# Binding exposed strands and a proline-rich loop

This site on an OB-fold domain-containing protein from Actinomycetota poses a mixed chemical problem. Its strands expose hydrophobic side chains among polar groups, beside a loop rich in prolines. A binder must cover the nonpolar surface while compensating any polar group it strips of water. Here the binder is a 67-residue minibinder. Every structure and binding effect described is computed, not measured.

Target sequence: MTEAQAAEQKRVLLGEGLFTPTEPGEDGQIIATHCKSCGDYFFPRSFTCHNPECEERDVEDVALSGVGVVDTYSDMSYPPPPPYVVKKEDWVPTPVVSVRMPEGIHIIGMMDDCTPDEVSIGMQVQTVIRVLYTNKNGEELVGWKFRKV

Starting binder: MIYYFKLYPDEKMTVREMIIEAARQFGKKPDEEEIEELEEVMEKELEKKGNKKKVFLLILLYFFFFL

In silico complex, binder last:
Amino acid sequence: MTEAQAAEQKRVLLGEGLFTPTEPGEDGQIIATHCKSCGDYFFPRSFTCHNPECEERDVEDVALSGVGVVDTYSDMSYPPPPPYVVKKEDWVPTPVVSVRMPEGIHIIGMMDDCTPDEVSIGMQVQTVIRVLYTNKNGEELVGWKFRKV
Amino acid sequence: MIYYFKLYPDEKMTVREMIIEAARQFGKKPDEEEIEELEEVMEKELEKKGNKKKVFLLILLYFFFFL
């Protein structure tokens, strides 16, 4: 493996404009739609307000606060089927959470640096930006996870 | 009105029905082989967990993050 090949580790985002910052390693914020007319939040981002009670539907993109509470949890006891790129023998049960954000919406993600037995309903978690996995093209997929606060 | 993802399965849903519903919510069209592969893994998760709500969360994660 040459130095030039190793230096070309490409990163791709889970989705453009879904979170900030886009560099993995820091705490971060998910980008959602906020309706200025009715106050509701929506995720994934939308060009309109989906509240049927709303008339003006004046929306904007905003960063969510970043800290929420675990509403429901599970764990991946078995590796997911393709297109995952992690070897079966390297699979470690990974906690998965649904997080209730103070903005009133739920966001799903994996826990970062956390075992399944450390997760409980009501636990506070912070959005973090991380590499999720490396795809078949050798690209690192960047997205969010949640860490214990 | 489409403003949120369904986060919980209907109580009578099979694993296969949960997979089809999650795929529909994300606009995905998995073929029969992909459905069968995911179904096999999620049936094992359901047998271990005994809780469809916990399994549905994994299916939603799969379609959003992995597929």

The binder's helix 3 lies across the target's strands, while helix 2 follows the target from Asp75 to Pro81. Every change is in the binder, and each step is compared with the reference, the best design so far.

## Step 1

Together, p.Phe5Trp, p.Leu57Phe, p.Phe64Tyr and p.Phe66Ile give a large predicted loss. Binder Leu57 spans target Thr72 to Ser74, Val96, Val97 and Ile108, whereas phenylalanine reaches only Thr72 and Ser98. The other changes also shed packing, so the blame cannot be assigned.

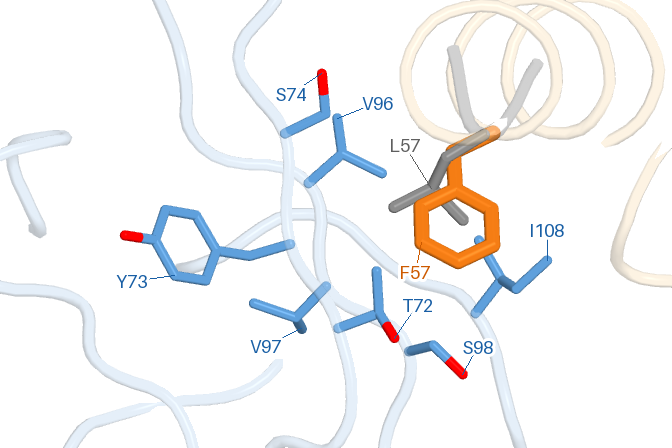
The p.Leu57Phe change near target Thr72, Val96 and Ser98, with the old side chain gray, the new one orange and target residues blue. In every panel, a dashed line is a polar contact in that particular model; a bond that most other predictions lack is treated as absent in the text.

## Step 2

With p.Ile2Lys, p.Tyr4Phe, p.Leu57Asn and p.Phe66Tyr, predicted affinity decreases sharply. Binder Asn57 hydrogen-bonds to target Thr72, and Lys2 pairs with target Asp40. These polar additions probably cannot repay the loss of leucine's hydrophobic packing.

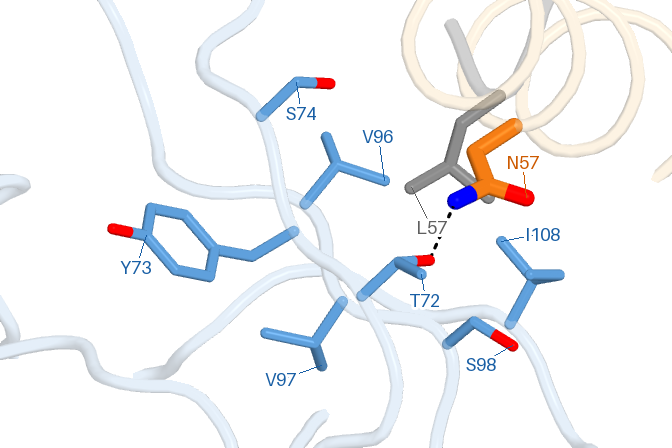
The p.Leu57Asn change beside target Thr72 and Val96.

## Step 3

The design with p.Glu45Gln, p.Lys48Glu, p.Leu57Phe and p.Phe66Asn comes out far behind in the prediction. Binder Gln45 lacks glutamate's hydrogen bonds to the backbone of target Ser77 and Tyr78, and Phe57 again covers less than leucine. Both helices appear to loosen their hold.

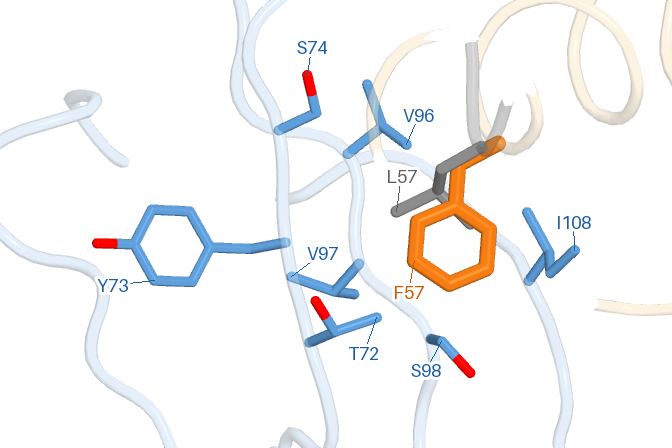
The p.Leu57Phe change among target Thr72, Ser98 and Ile108.

## Step 4

Combining p.Ile2Asn, p.Lys44Met and p.Phe64Gln brings a predicted gain, and this becomes the reference. Binder Gln64 gives up the ring's contacts with target Leu14, Phe43 and Pro44, but keeps Trp144 and hydrogen-bonds to the Ile108 backbone. Asn2 bonds to the backbone of target His106, while Met44 stays against target Tyr78. Amides satisfying exposed backbone plausibly help, though neither is tested alone.

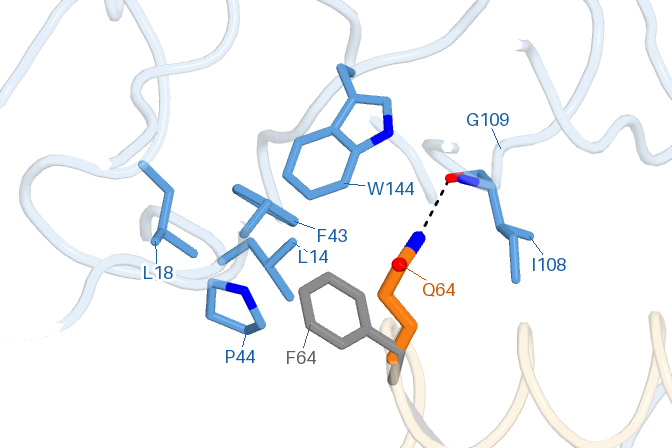
The p.Phe64Gln change near target Phe43, Ile108 and Trp144.

## Step 5

After p.Tyr3Ser, p.Leu61His, p.Gln64Ala and p.Phe66Thr, predicted affinity is essentially unchanged, and the reference stays. Binder His61 keeps leucine's partners, while the smaller residues all lose contacts. New backbone bonds from binder Met1 to target Phe43 and His106 may compensate.

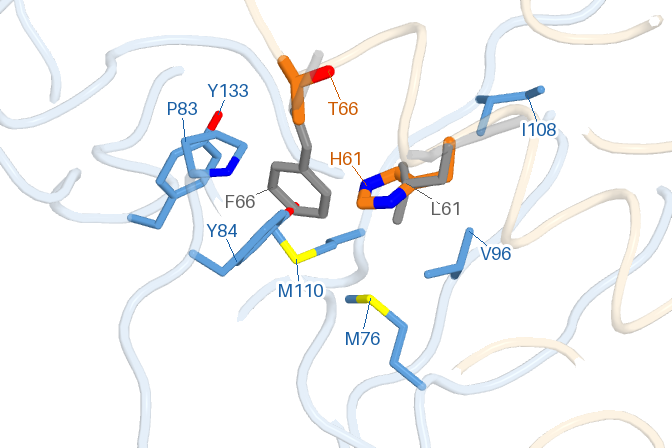
The p.Leu61His and p.Phe66Thr changes with target Pro83, Val96 and Met110.

## Step 6

Introducing p.Leu60Arg, p.Leu61His and p.Leu67Gln leaves the prediction about level, and none is kept. Binder Arg60 still rests on target Ile108, presumably through its aliphatic stem. His61 again preserves the packing, and position 67 has little contact to lose.

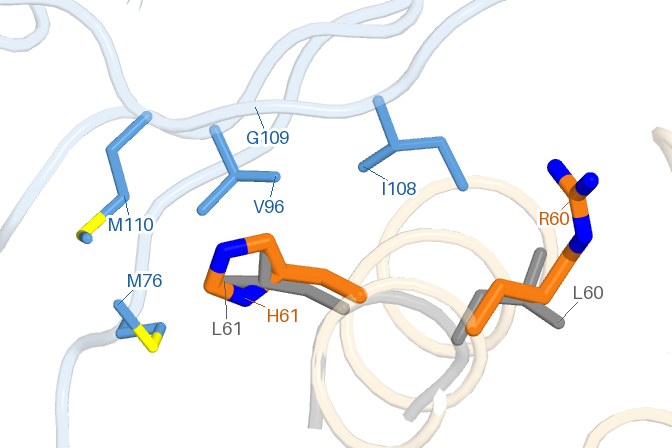
The p.Leu61His and p.Leu60Arg changes over target Ile108 to Met110.

## Step 7

The set p.Leu7Met, p.Glu45Ala and p.Phe65Thr yields a predicted loss. Binder Ala45 drops the backbone bonds to target Ser77 and Tyr78, and its helix neighbours also release Tyr78. Thr65 keeps target Leu132 and Tyr133 but leaves Leu14, Gly109, Met110 and Trp144. Either retreat could matter.

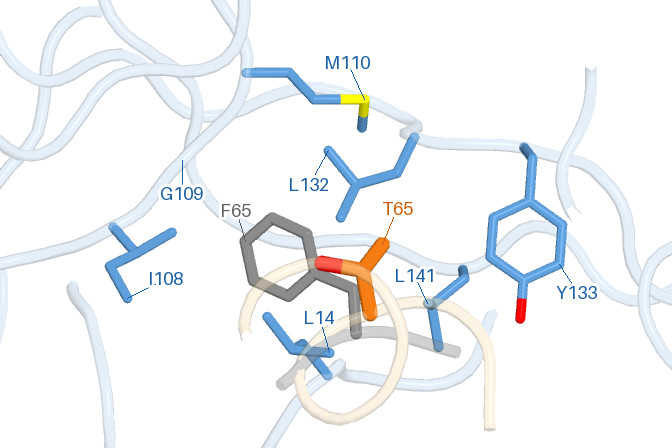
The p.Phe65Thr change near target Leu14, Leu132 and Tyr133.

## Step 8

Carrying p.Lys48His, p.Leu61His, p.Phe65Thr and p.Phe66Ile, the binder comes out ahead in the prediction and becomes the reference. This time binder Glu45 is intact, and Thr65 hydrogen-bonds to target Tyr84, a natural pairing of hydroxyl-bearing residues. Leu67 reaches target Leu141, and His61 stays on the strands. His48 and Ile66 touch less than their predecessors, so the benefit may lie in a better-seated C-terminus.

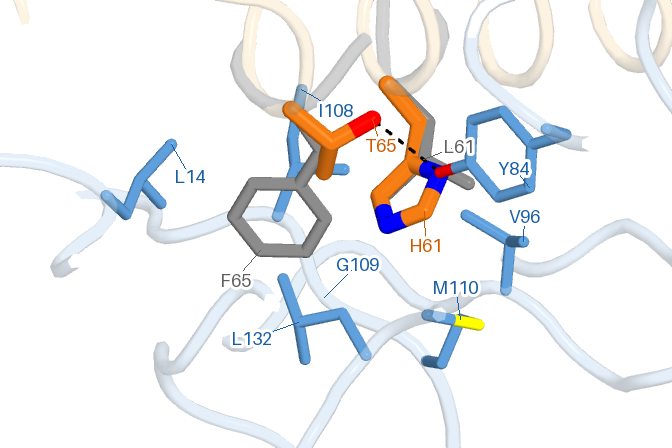
The p.Phe65Thr and p.Leu61His changes with target Tyr84, Ile108 and Leu132.

## Step 9

With p.Leu7Trp, p.Glu45Ile, p.Tyr62Met and p.Gln64Phe, the predicted loss is large. Hydrogen bonds to the target backbone disappear at Ser77 and Tyr78 (from binder position 45), Pro82 (from 62) and Ile108 (from 64). The nonpolar replacements still pack, but that apparently does not suffice.

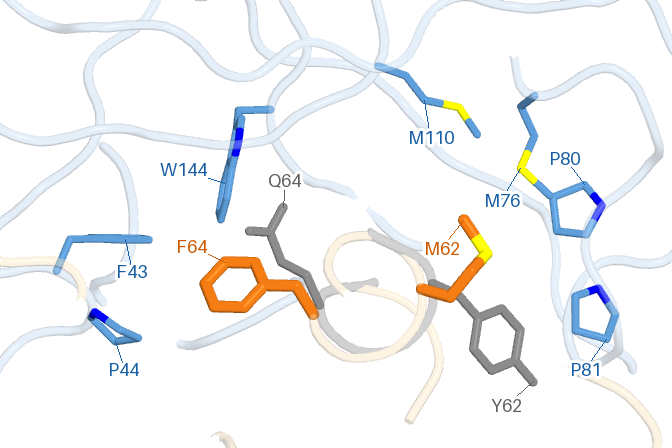
The p.Tyr62Met and p.Gln64Phe changes near target Phe43, Pro80 and Trp144.

## Step 10

Making p.Leu7Gln, p.Met44Leu, p.Glu45Tyr and p.Thr65Ile decreases predicted affinity steeply. Binder Tyr45 retains the backbone bonds, but nearby Lys49 loses its packing and backbone bond with target Asp75. Ile65 has no hydroxyl to offer target Tyr84. With so much retained, the contacts only partly explain the drop.

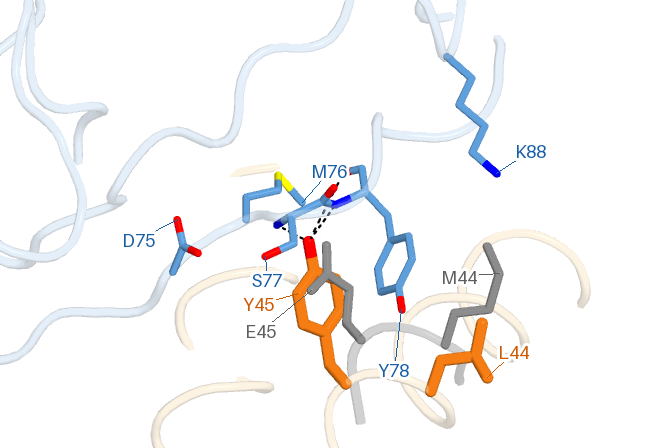
The p.Glu45Tyr and p.Met44Leu changes along target Asp75 to Tyr78.

## Step 11

The changes p.Tyr4Phe, p.Leu58Phe, p.Gln64Leu and p.Leu67Met put the design far behind in the prediction. Binder Phe58 loses target Ser74 and Asp75, perhaps because the ring fits poorly against that strand. Leu64 packs as glutamine does but forfeits the backbone bond, and Met67 leaves target Leu141.

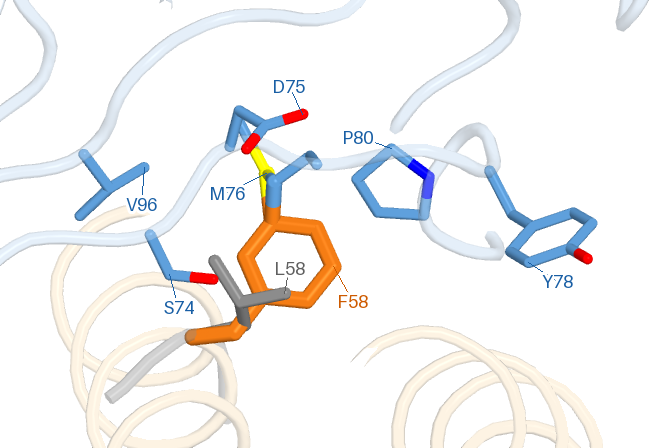
The p.Leu58Phe change beside target Ser74, Met76 and Val96.

## Step 12

From p.Tyr4His, p.Leu38Thr and p.Glu45Arg comes a large predicted loss. Binder Arg45 keeps only packing with target Tyr78, and Lys49 loses its salt bridge to target Asp75, possibly unsettled by a positive charge one turn away. Thr38 also lets go of target Pro81.

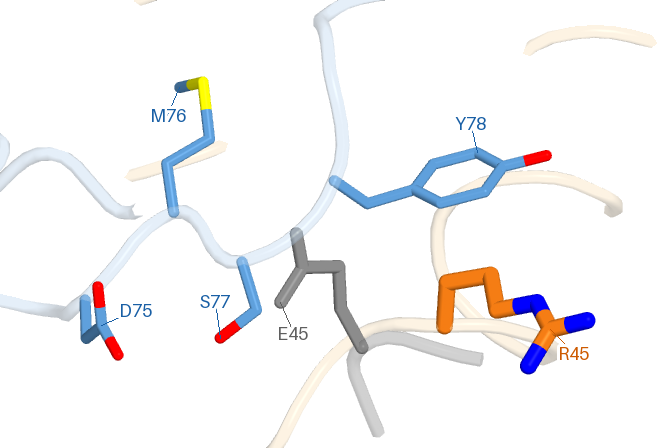
The p.Glu45Arg change facing target Ser77 and Tyr78.

## Step 13

With p.Leu57Phe, p.Leu60Val and p.Thr65Ile, predicted affinity decreases. Here binder Phe57 keeps all of leucine's partners, so the ring can be accommodated. However, the shorter Val60 only grazes target Ile108, Gln64 stops packing there, and Ile65 loses the hydrogen bond to target Tyr84.

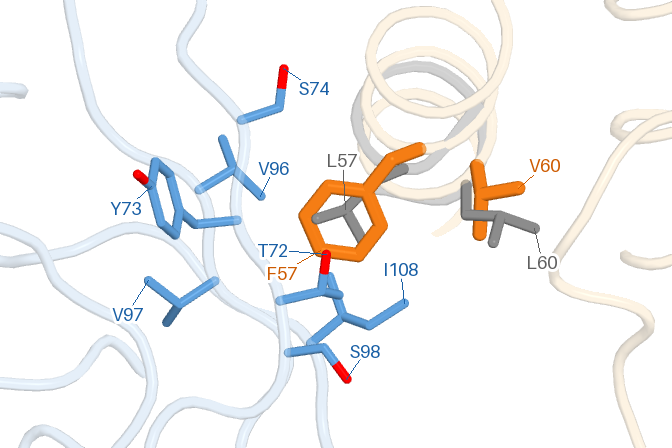
The p.Leu57Phe and p.Leu60Val changes over target Val96 and Ile108.

## Step 14

The combination p.Tyr4Val, p.Leu57Met and p.Tyr62Leu falls far behind in the prediction. Binder Leu62 loses target Pro81, Pro83 and the Pro82 backbone bond, suggesting that the loop prefers tyrosine's flat ring and hydroxyl. Met57 trades target Ile108 for Ser98, and Val4 no longer reaches target His50.

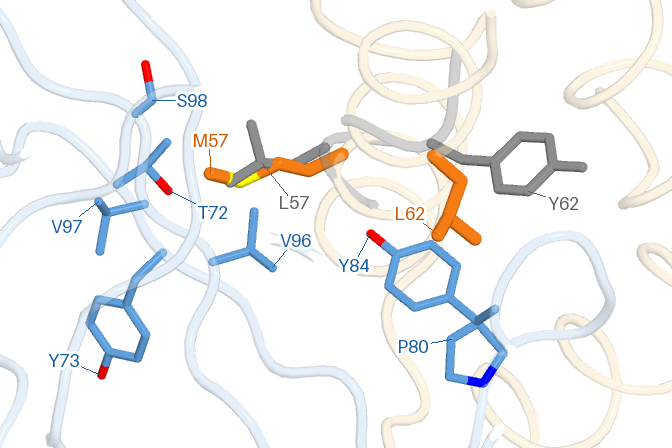
The p.Leu57Met and p.Tyr62Leu changes with target Pro80, Tyr84 and Val96.

## Step 15

Applying p.Val41His, p.Lys49Gly, p.Leu58Lys and p.Leu60Ile causes a heavy predicted loss. Binder Gly49 abandons target Asp75 and Ser77. Lys58 finds hydrogen bonds but leaves target Val96, and probably pays to bury its charge. His41's new bond to the target's Pro79 backbone does not rescue the set.

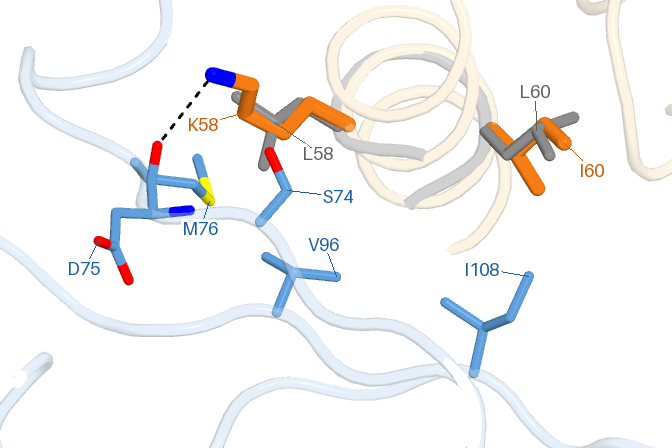
The p.Leu58Lys and p.Leu60Ile changes near target Asp75, Val96 and Ile108.

## Step 16

With p.Glu37Tyr, p.Lys54Leu and p.Leu67Trp, the design comes out behind in the prediction. Binder Tyr37 gains packing against target Pro81 and Pro82. Against that, Leu54 loses lysine's bond to the target's Tyr73 backbone, and Trp67, despite its bulk, misses target Leu141.

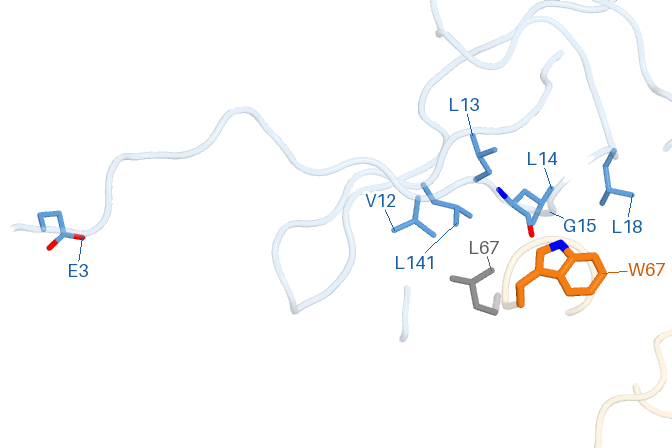
The p.Leu67Trp change near target Leu14 and Leu141.

## Step 17

Together, p.Asn2Gly, p.His48Pro, p.Lys49His and p.Gln64Ala produce a predicted loss. The backbone bonds to target His106 and Ile108 vanish with the amides. Binder His49 still touches target Asp75 but lacks the salt bridge, and Pro48 may strain helix 2.

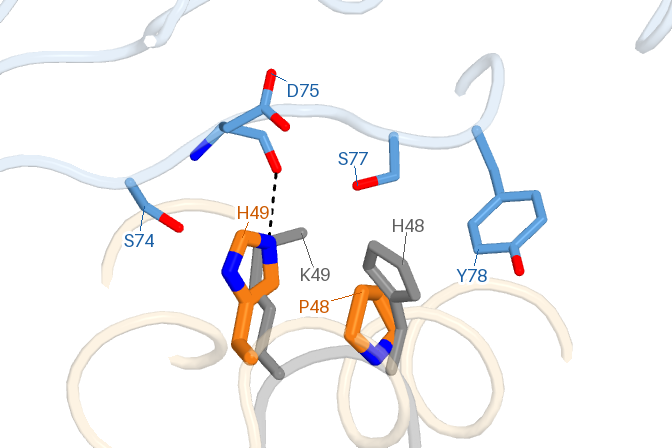
The p.Lys49His and p.His48Pro changes beside target Asp75 and Ser77.

## What this target wants

The best design is that of step 8, far ahead of the start in the prediction and with a confidently modelled interface. It carries p.Ile2Asn, p.Lys44Met, p.Lys48His, p.Leu61His, p.Phe64Gln, p.Phe65Thr and p.Phe66Ile.

Final binder: MNYYFKLYPDEKMTVREMIIEAARQFGKKPDEEEIEELEEVMEMELEHKGNKKKVFLLILHYFQTIL

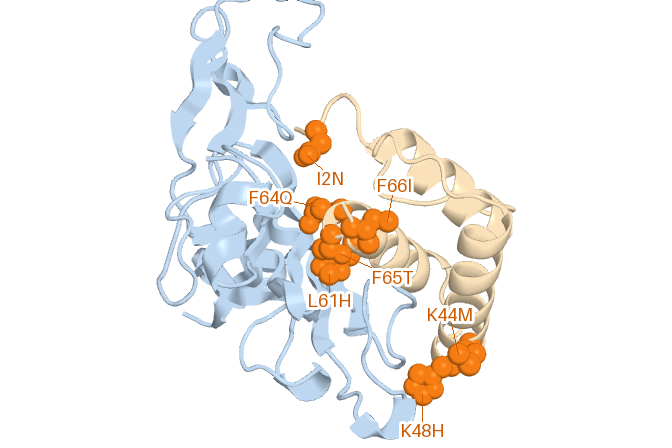
The final complex, with the target pale blue, the binder pale orange and side chains that differ from the start as orange spheres.

Because the changes come in groups, preferences at single positions are inferences. The predictions favor an aliphatic centre, with binder Leu57, Leu58 and Leu60 covering the strands around target Val96 and Ile108. Binder position 61 accepts leucine or histidine, and Tyr62 suits the proline-rich loop.

Around that centre they favor polar partners: binder Glu45 for the target backbone at Ser77 and Tyr78, Lys49 for target Asp75, Lys54 for the target backbone at Tyr73, and Thr65 for target Tyr84. Amides at binder positions 2 and 64 suit the target backbone at His106 and Ile108, although alanine at 64 is tolerated in one combination. The predictions generally disfavor replacing Leu57 or Leu58, removing the charges at 45 and 49, or trading these hydrogen bonds for hydrophobic bulk.